User: The target is a protein adenylyltransferase, or possibly one domain of it, and the binder is a nanobody.

Target sequence: MITLEDARRVIREHFDELRKLYGVKDIEIFGSYARNEQRTDSDLDLLVEFEQPVGLLTISMLQVHLSELLGVEVDVVPKNSLRKELWDEVSREAVKV

Starting nanobody: QVQLQESGGGLVQAGGSLRVSCAASGRTSSIDITAWFRQAPGKEREFLAAMTRLGYTGYGDSVRGRFTISRDYAKNSVDLQLDGLRPEDTAVYYCAAESYITVGGVPTVAYYWGQGTQVTVSS

A model of the two together, with the target as the first chain:
Amino acid sequence: MITLEDARRVIREHFDELRKLYGVKDIEIFGSYARNEQRTDSDLDLLVEFEQPVGLLTISMLQVHLSELLGVEVDVVPKNSLRKELWDEVSREAVKV
Amino acid sequence: QVQLQESGGGLVQAGGSLRVSCAASGRTSSIDITAWFRQAPGKEREFLAAMTRLGYTGYGDSVRGRFTISRDYAKNSVDLQLDGLRPEDTAVYYCAAESYITVGGVPTVAYYWGQGTQVTVSS
Repeated sequence: MITLEDARRVIREHFDELRKLYGVKDIEIFGSYARNEQRTDSDLDLLVEFEQPVGLLTISMLQVHLSELLGVEVDVVPKNSLRKELWDEVSREAVKV
Repeated sequence: QVQLQESGGGLVQAGGSLRVSCAASGRTSSIDITAWFRQAPGKEREFLAAMTRLGYTGYGDSVRGRFTISRDYAKNSVDLQLDGLRPEDTAVYYCAAESYITVGGVPTVAYYWGQGTQVTVSS
């Protein structure tokens, strides 16, 4: 089980690669990892802004790539897909990578 | 704009191997991801593997270690090597591509699918 700071460090170390491969512009962590409430089976929830529109294959490949780097299951939510009802909650807890 | 054509399907005995190929034509420089899926009768379409433009690959859990995605530069295709085949691998295998394009000045994500190639694994 990794910590929030471990996840931030590894993602930062690979950020240029993620930008080149997937068009990633910005990444924030939310959910249980952002609250330090994660369990061994918790997904790492990421809010991702992209430089241009992306589809499901790009999102899936990004999830696979990050899961392999971090050794945990990663769930990617495109920032422009976040439901309006969740904006306040996610914004309060999200931590910049 | 992009046309995808699968080839290489056929009948093979259990334990055997087969290579399916996905040839792309048209505006292929717009393709960001090429992926392989399959669909057996009565089942939902299942993700198998994908490759990014720069060669990063990912695999579905059910085929990890048995299937290998690769690019064949001589044929200009994205291929899926199917090893250790079992009867439950019987399905139509589909190639798909995801592209970033502009339609009427508006950035858009487009999906392209091939017609599929049948793979049948006998016991």

Where is the site?

Expert: It spans the target's Q52 to G55 loop, the following helical stretch from L56 to E68, and a helical patch around L21 and Y22. The nanobody's CDR3 meets the loop and the start of that stretch, CDR1 touches its middle, and CDR2 reaches the far end and the patch. Numbering is sequential along each chain, with no antibody scheme. All structures and binding effects here are computed, not measured.

User: Each swap goes into the incumbent, the best nanobody so far. Would Y56L/E98V hurt its grip on the target?

Expert: Yes, predicted binding weakens greatly, so the starting design stays. In CDR2, Y56 hydrogen-bonds to target E68. In CDR3, E98 hydrogen-bonds to the target backbone from G55 to T58 and to the T58 side chain. Neither replacement can make those bonds, and no reliable pose emerges.

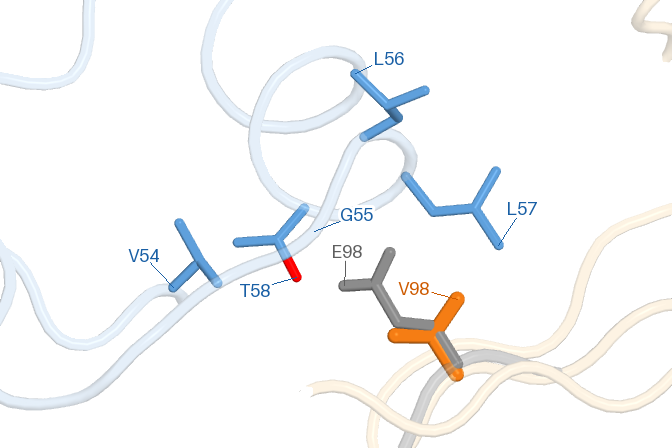
E98V laid onto the earlier pose beside target V54 to T58, with the old side chain gray, the new one orange and target residues blue. In every panel, a dashed line is a polar contact in that particular model; the text goes by what most predictions agree on, which may be fewer bonds.

User: Does Y100H push affinity up or down?

Expert: Up, by prediction, making this the incumbent. The CDR3 tyrosine lies against target Q52 and P53, whereas histidine makes no consistent contact in this design. The contacts don't explain the gain.

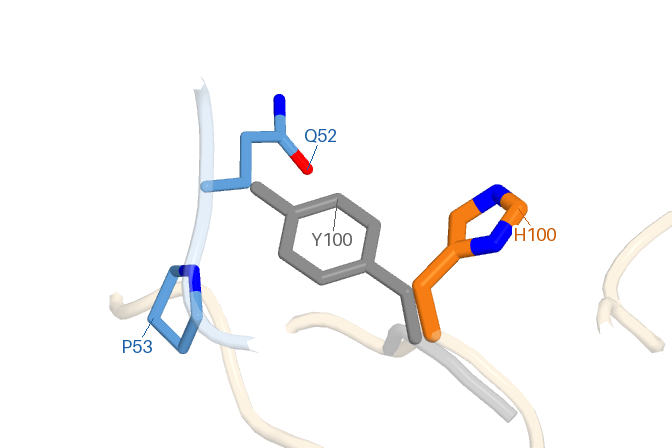
Y100H beside target Q52 and P53.

User: Does Y56R/P107L bind less or more avidly than the incumbent?

Expert: More avidly in the model, and both swaps carry forward. Arginine turns the hydrogen bond with target E68 into a salt bridge, hydrogen-bonds to target H65 and trades contact with M61 for L21. In CDR3, leucine covers target Q52 as well as the P53 that proline touches. The binder's H100 also gains a hydrogen bond to Q52. Charge pairing and broader packing could both contribute.

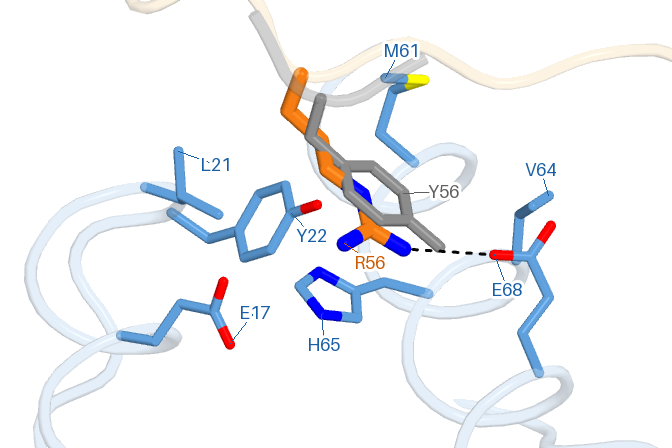
Y56R with target L21, H65, E68 and their neighbours.

User: What's the effect of G58Y/Y111D?

Expert: Negative, and strongly so in the prediction, so neither is kept. Where CDR2's glycine only grazes target M61 and V64, tyrosine presses on both and hydrogen-bonds to target Y22. But aspartate loses the hydrogen bond from CDR3's Y111 to the target's L56 backbone. The pose shifts, and the binder's E98 loses its own bond there. New contacts need not mean a better design.

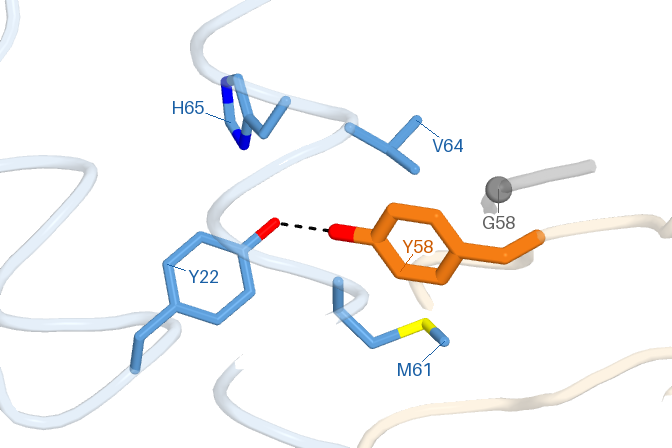
G58Y with target Y22, M61, V64 and H65.

User: What verdict would you give A35I/Y111F?

Expert: Very unfavourable: predicted binding drops sharply and the incumbent stays. CDR1's small A35 sits against target L57, where isoleucine may not fit, and phenylalanine lacks the hydroxyl that bonds to the target's L56 backbone. The model finds no trustworthy pose, and either swap could be responsible.

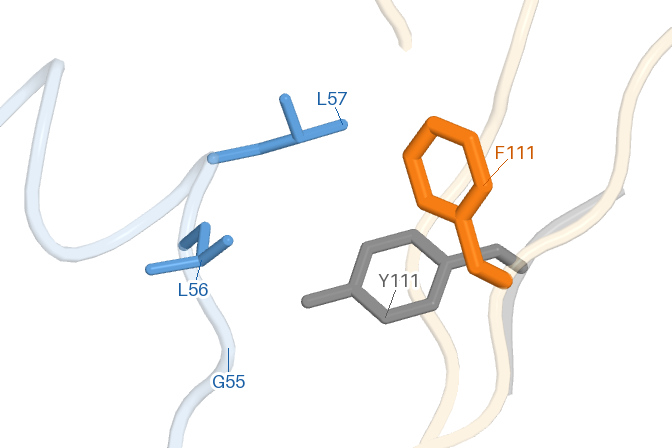
Y111F beside target G55, L56 and L57.

User: How should R56K/V109T rank against the incumbent?

Expert: Below it in predicted binding, so it is dropped. Lysine keeps the salt bridge with target E68 but loses arginine's hydrogen bond to H65. In CDR3, valine rests on target P53, V54 and G55, which the more polar threonine only brushes. Both losses are plausible causes.

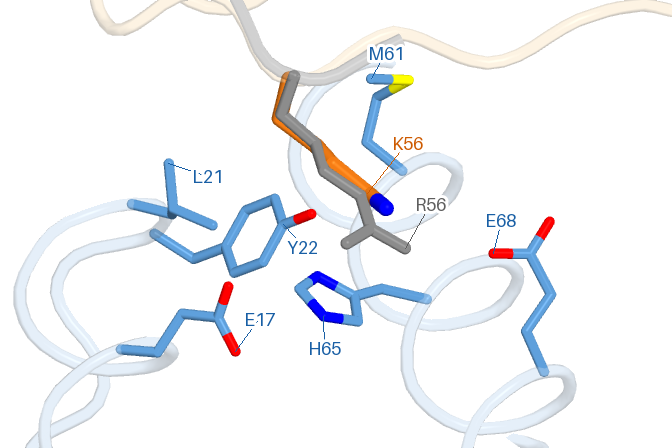
R56K with target L21, H65, E68 and their neighbours.

User: Would V109I hurt the binder's grip?

Expert: No, predicted binding holds about steady, and the incumbent is unchanged. Isoleucine covers the same target residues as valine, P53 to G55. This nonpolar stretch seems to accept either branched hydrocarbon.

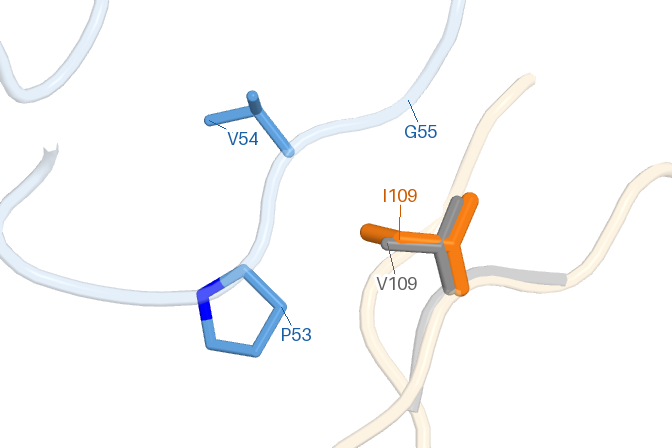
V109I beside target P53, V54 and G55.

User: What's your opinion of T57F/V109R, affinity up or down?

Expert: Far down, as computed, so it is discarded. CDR2's T57 only skims target M61, while the binder's V109 lies on the target loop. With the swaps there is no dependable pose. A long, charged arginine probably suits that nonpolar surface poorly, though phenylalanine may share the blame.

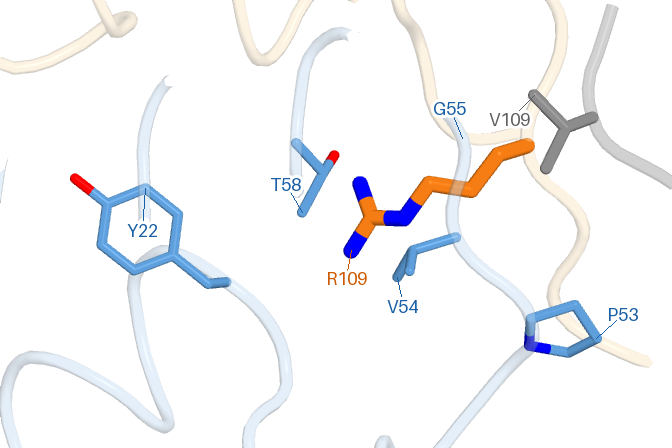
V109R with target Y22, P53, V54, G55 and T58.

User: Is R56H/E98S a less or more avid binder?

Expert: Much less avid by prediction, and the incumbent stands. Histidine is shorter than arginine and mostly neutral, a poor substitute in the salt bridge with target E68. Serine lacks the reach and charge that glutamate brings to the target backbone at L56 to T58. The model cannot place this variant with confidence.

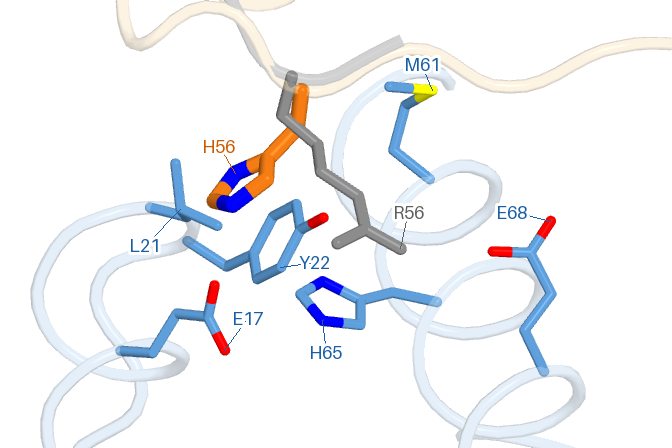
R56H laid onto the earlier pose near target L21, H65 and E68.

User: What does E98P do to binding?

Expert: Damages it, severely in the prediction, so glutamate stays. No credible pose remains, and this time the swap is alone. Glutamate seems to cap the start of the target's helix, where exposed backbone NH groups welcome a negative charge. Proline cannot do that, nor supply the bond to the target's T58 side chain, and it may also distort CDR3.

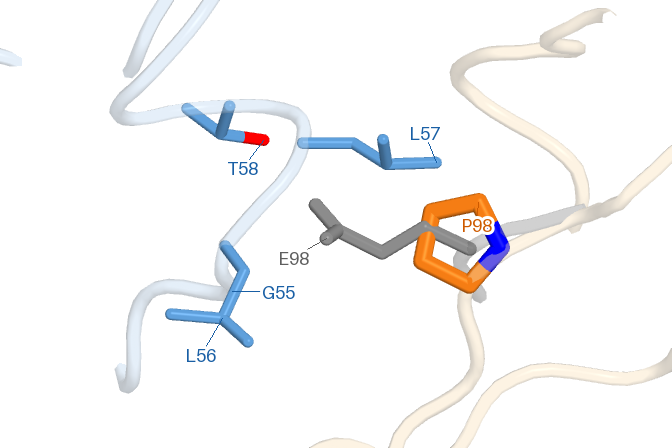
E98P laid onto the earlier pose beside target G55 to T58.

User: And your verdict on G58S/V109I?

Expert: Favourable: predicted binding rises, and this becomes the incumbent. Serine settles against target M61, which glycine hardly reaches, and the binder's T52 now touches M61 too. Isoleucine keeps valine's contacts with the target loop. Since V109I alone changes little, serine probably drives the gain by closing a small gap.

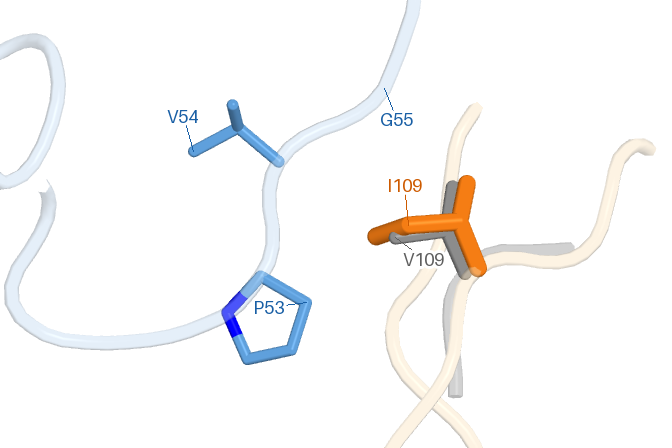
V109I against target P53, V54 and G55.

User: Where does T57G/Y111N rank?

Expert: Far below the incumbent in the model, so it is set aside. Glycine, like threonine, scarcely meets target M61. Asparagine loses tyrosine's bond to the target's L56 backbone, perhaps being too short, and the binder's H100 loses its bonds to target Q52 and P53. New framework contacts, F37 with target L57 and R64 with target E68, do not compensate.

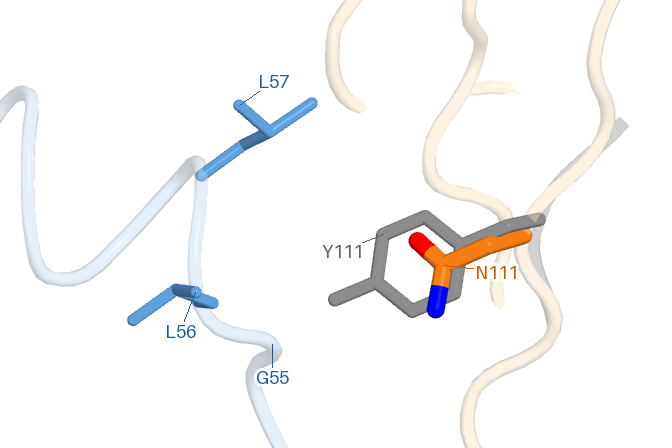
Y111N beside target G55, L56 and L57.

User: Would I33V/T52S loosen the grip?

Expert: No, binding is expected to stay about level, and the incumbent remains. In CDR1, valine keeps isoleucine's contacts with target L57 and M61 but gives up T58. In CDR2, serine touches target M61 as threonine does. Nearby contacts reshuffle, but this modest trimming appears tolerated.

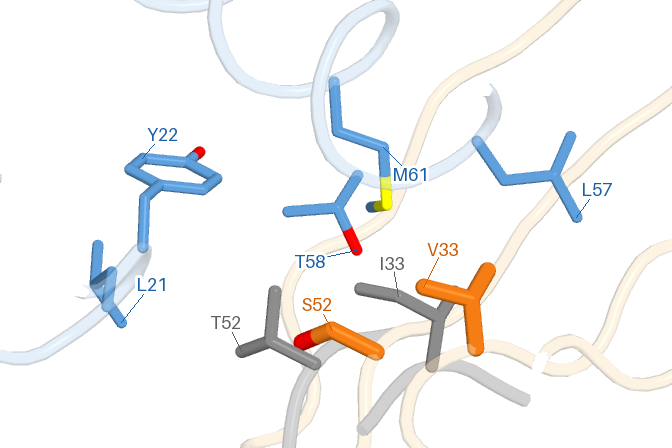
I33V/T52S with target L21, Y22, L57, T58 and M61.

User: Which way does L54Y move affinity?

Expert: Down, in the prediction, so leucine stays. Both side chains at this CDR2 position lie against target K20 and L21, so the contacts offer no explanation. The larger, flat ring may simply fit less well.

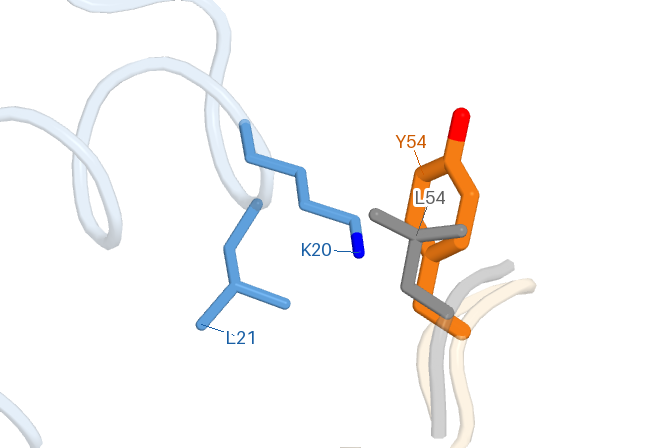
L54Y beside target K20 and L21.

User: Does T57Y/L107H bind less or more avidly?

Expert: Less avidly, as modelled, and it isn't kept. Tyrosine gets no more hold on target M61 than threonine has. Histidine meets target Q52 and P53 as leucine does, but the binder's H100 loses its bond to Q52, and its L54 loses target K20. A nonpolar side chain may suit the proline better, though the two swaps can't be separated.

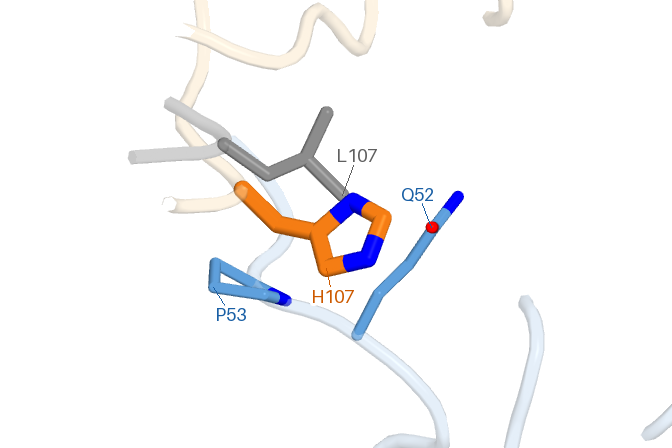
L107H beside target Q52 and P53.

User: A verdict on the effect of A35Y?

Expert: Negative, with a large predicted loss, so alanine stays. In the incumbent it only just reaches target L57, yet tyrosine leaves no convincing pose. Together with the earlier isoleucine design, that suggests there is little room here, against the target or within the nanobody.

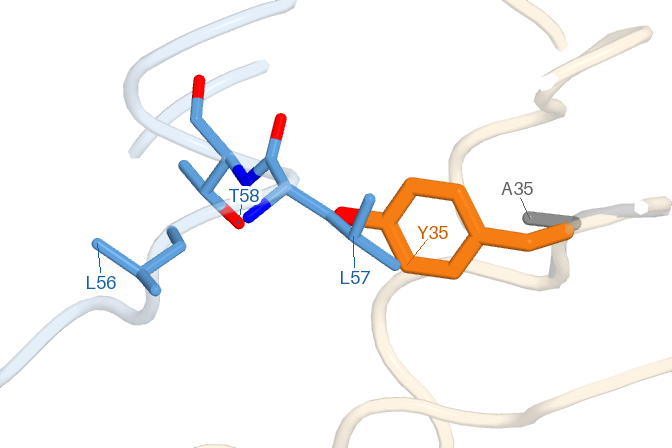
A35Y laid onto the earlier pose beside target L56, L57 and T58.

User: What is the verdict on T57W/Y111F?

Expert: Unfavourable: computed binding falls and the incumbent holds. Tryptophan, like threonine, merely brushes target M61. Phenylalanine rests on target L57 but gives up the bond to the L56 backbone, so the hydroxyl may matter. The loss is milder than with A35I/Y111F, hinting that isoleucine contributes to that larger drop.

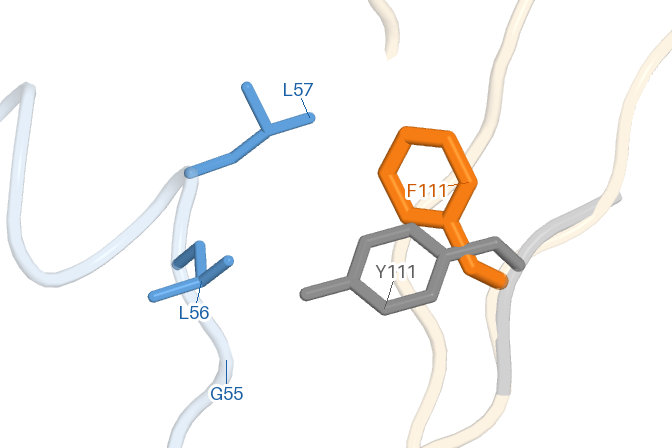
Y111F with target G55, L56 and L57.

User: How does D32L rank against the incumbent?

Expert: Above it in predicted binding, so it takes over. The CDR1 aspartate has no lasting target contact, while leucine lightly touches target P53 and T58. The binder's E98 regains a bond to the target's G55 backbone, although H100 loses its bond to target Q52. Removing a negative charge near a largely nonpolar surface may help more than the light contact does.

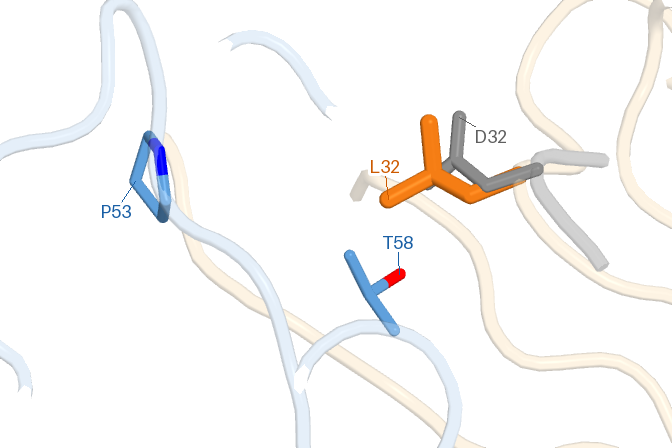
D32L beside target P53 and T58.

User: Which design is best overall?

Expert: That one, carrying D32L/Y56R/G58S/Y100H/P107L/V109I. Its predicted binding is far better than the starting nanobody's, and its interface is modelled with confidence.

Final sequence: QVQLQESGGGLVQAGGSLRVSCAASGRTSSILITAWFRQAPGKEREFLAAMTRLGRTSYGDSVRGRFTISRDYAKNSVDLQLDGLRPEDTAVYYCAAESHITVGGVLTIAYYWGQGTQVTVSS

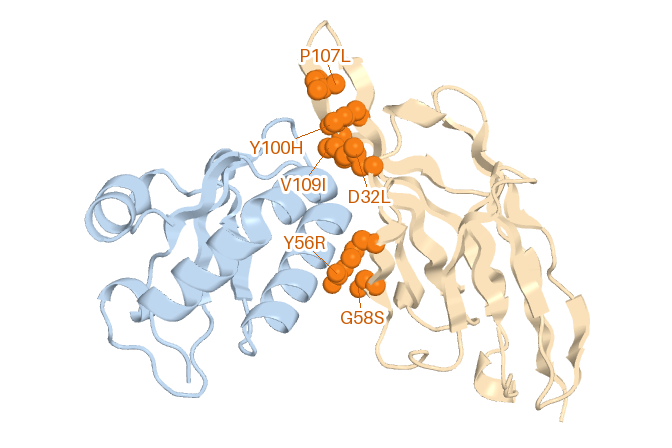
The final complex, with the target pale blue, the binder pale orange and side chains that differ from the start as orange spheres.

User: So what does this target want from a binder?

Expert: The predictions favor polar anchors around a nonpolar middle. The binder's E98 bonds to the target backbone from G55 to T58, and its Y111 to the backbone of L56. Every design replacing either fares worse, although only E98 is changed alone. At the far end, they favor arginine at binder position 56, pairing with target E68 and bonding to H65.

On the target loop, they favor valine or isoleucine at binder position 109 and histidine over tyrosine at 100, with leucine at 107 supported only as part of a pair. Around target L57, T58 and M61, the binder does well with leucine at 32, isoleucine or valine at 33, and small residues at 35, 52 and 58. Its leucine at 54 suits target K20 and L21.

They argue against bulk at binder position 35, tyrosine at 54 and, less certainly, polar or charged side chains at 109. Aromatic rings at binder position 57 add no firm contact and appear only in designs predicted to bind more weakly.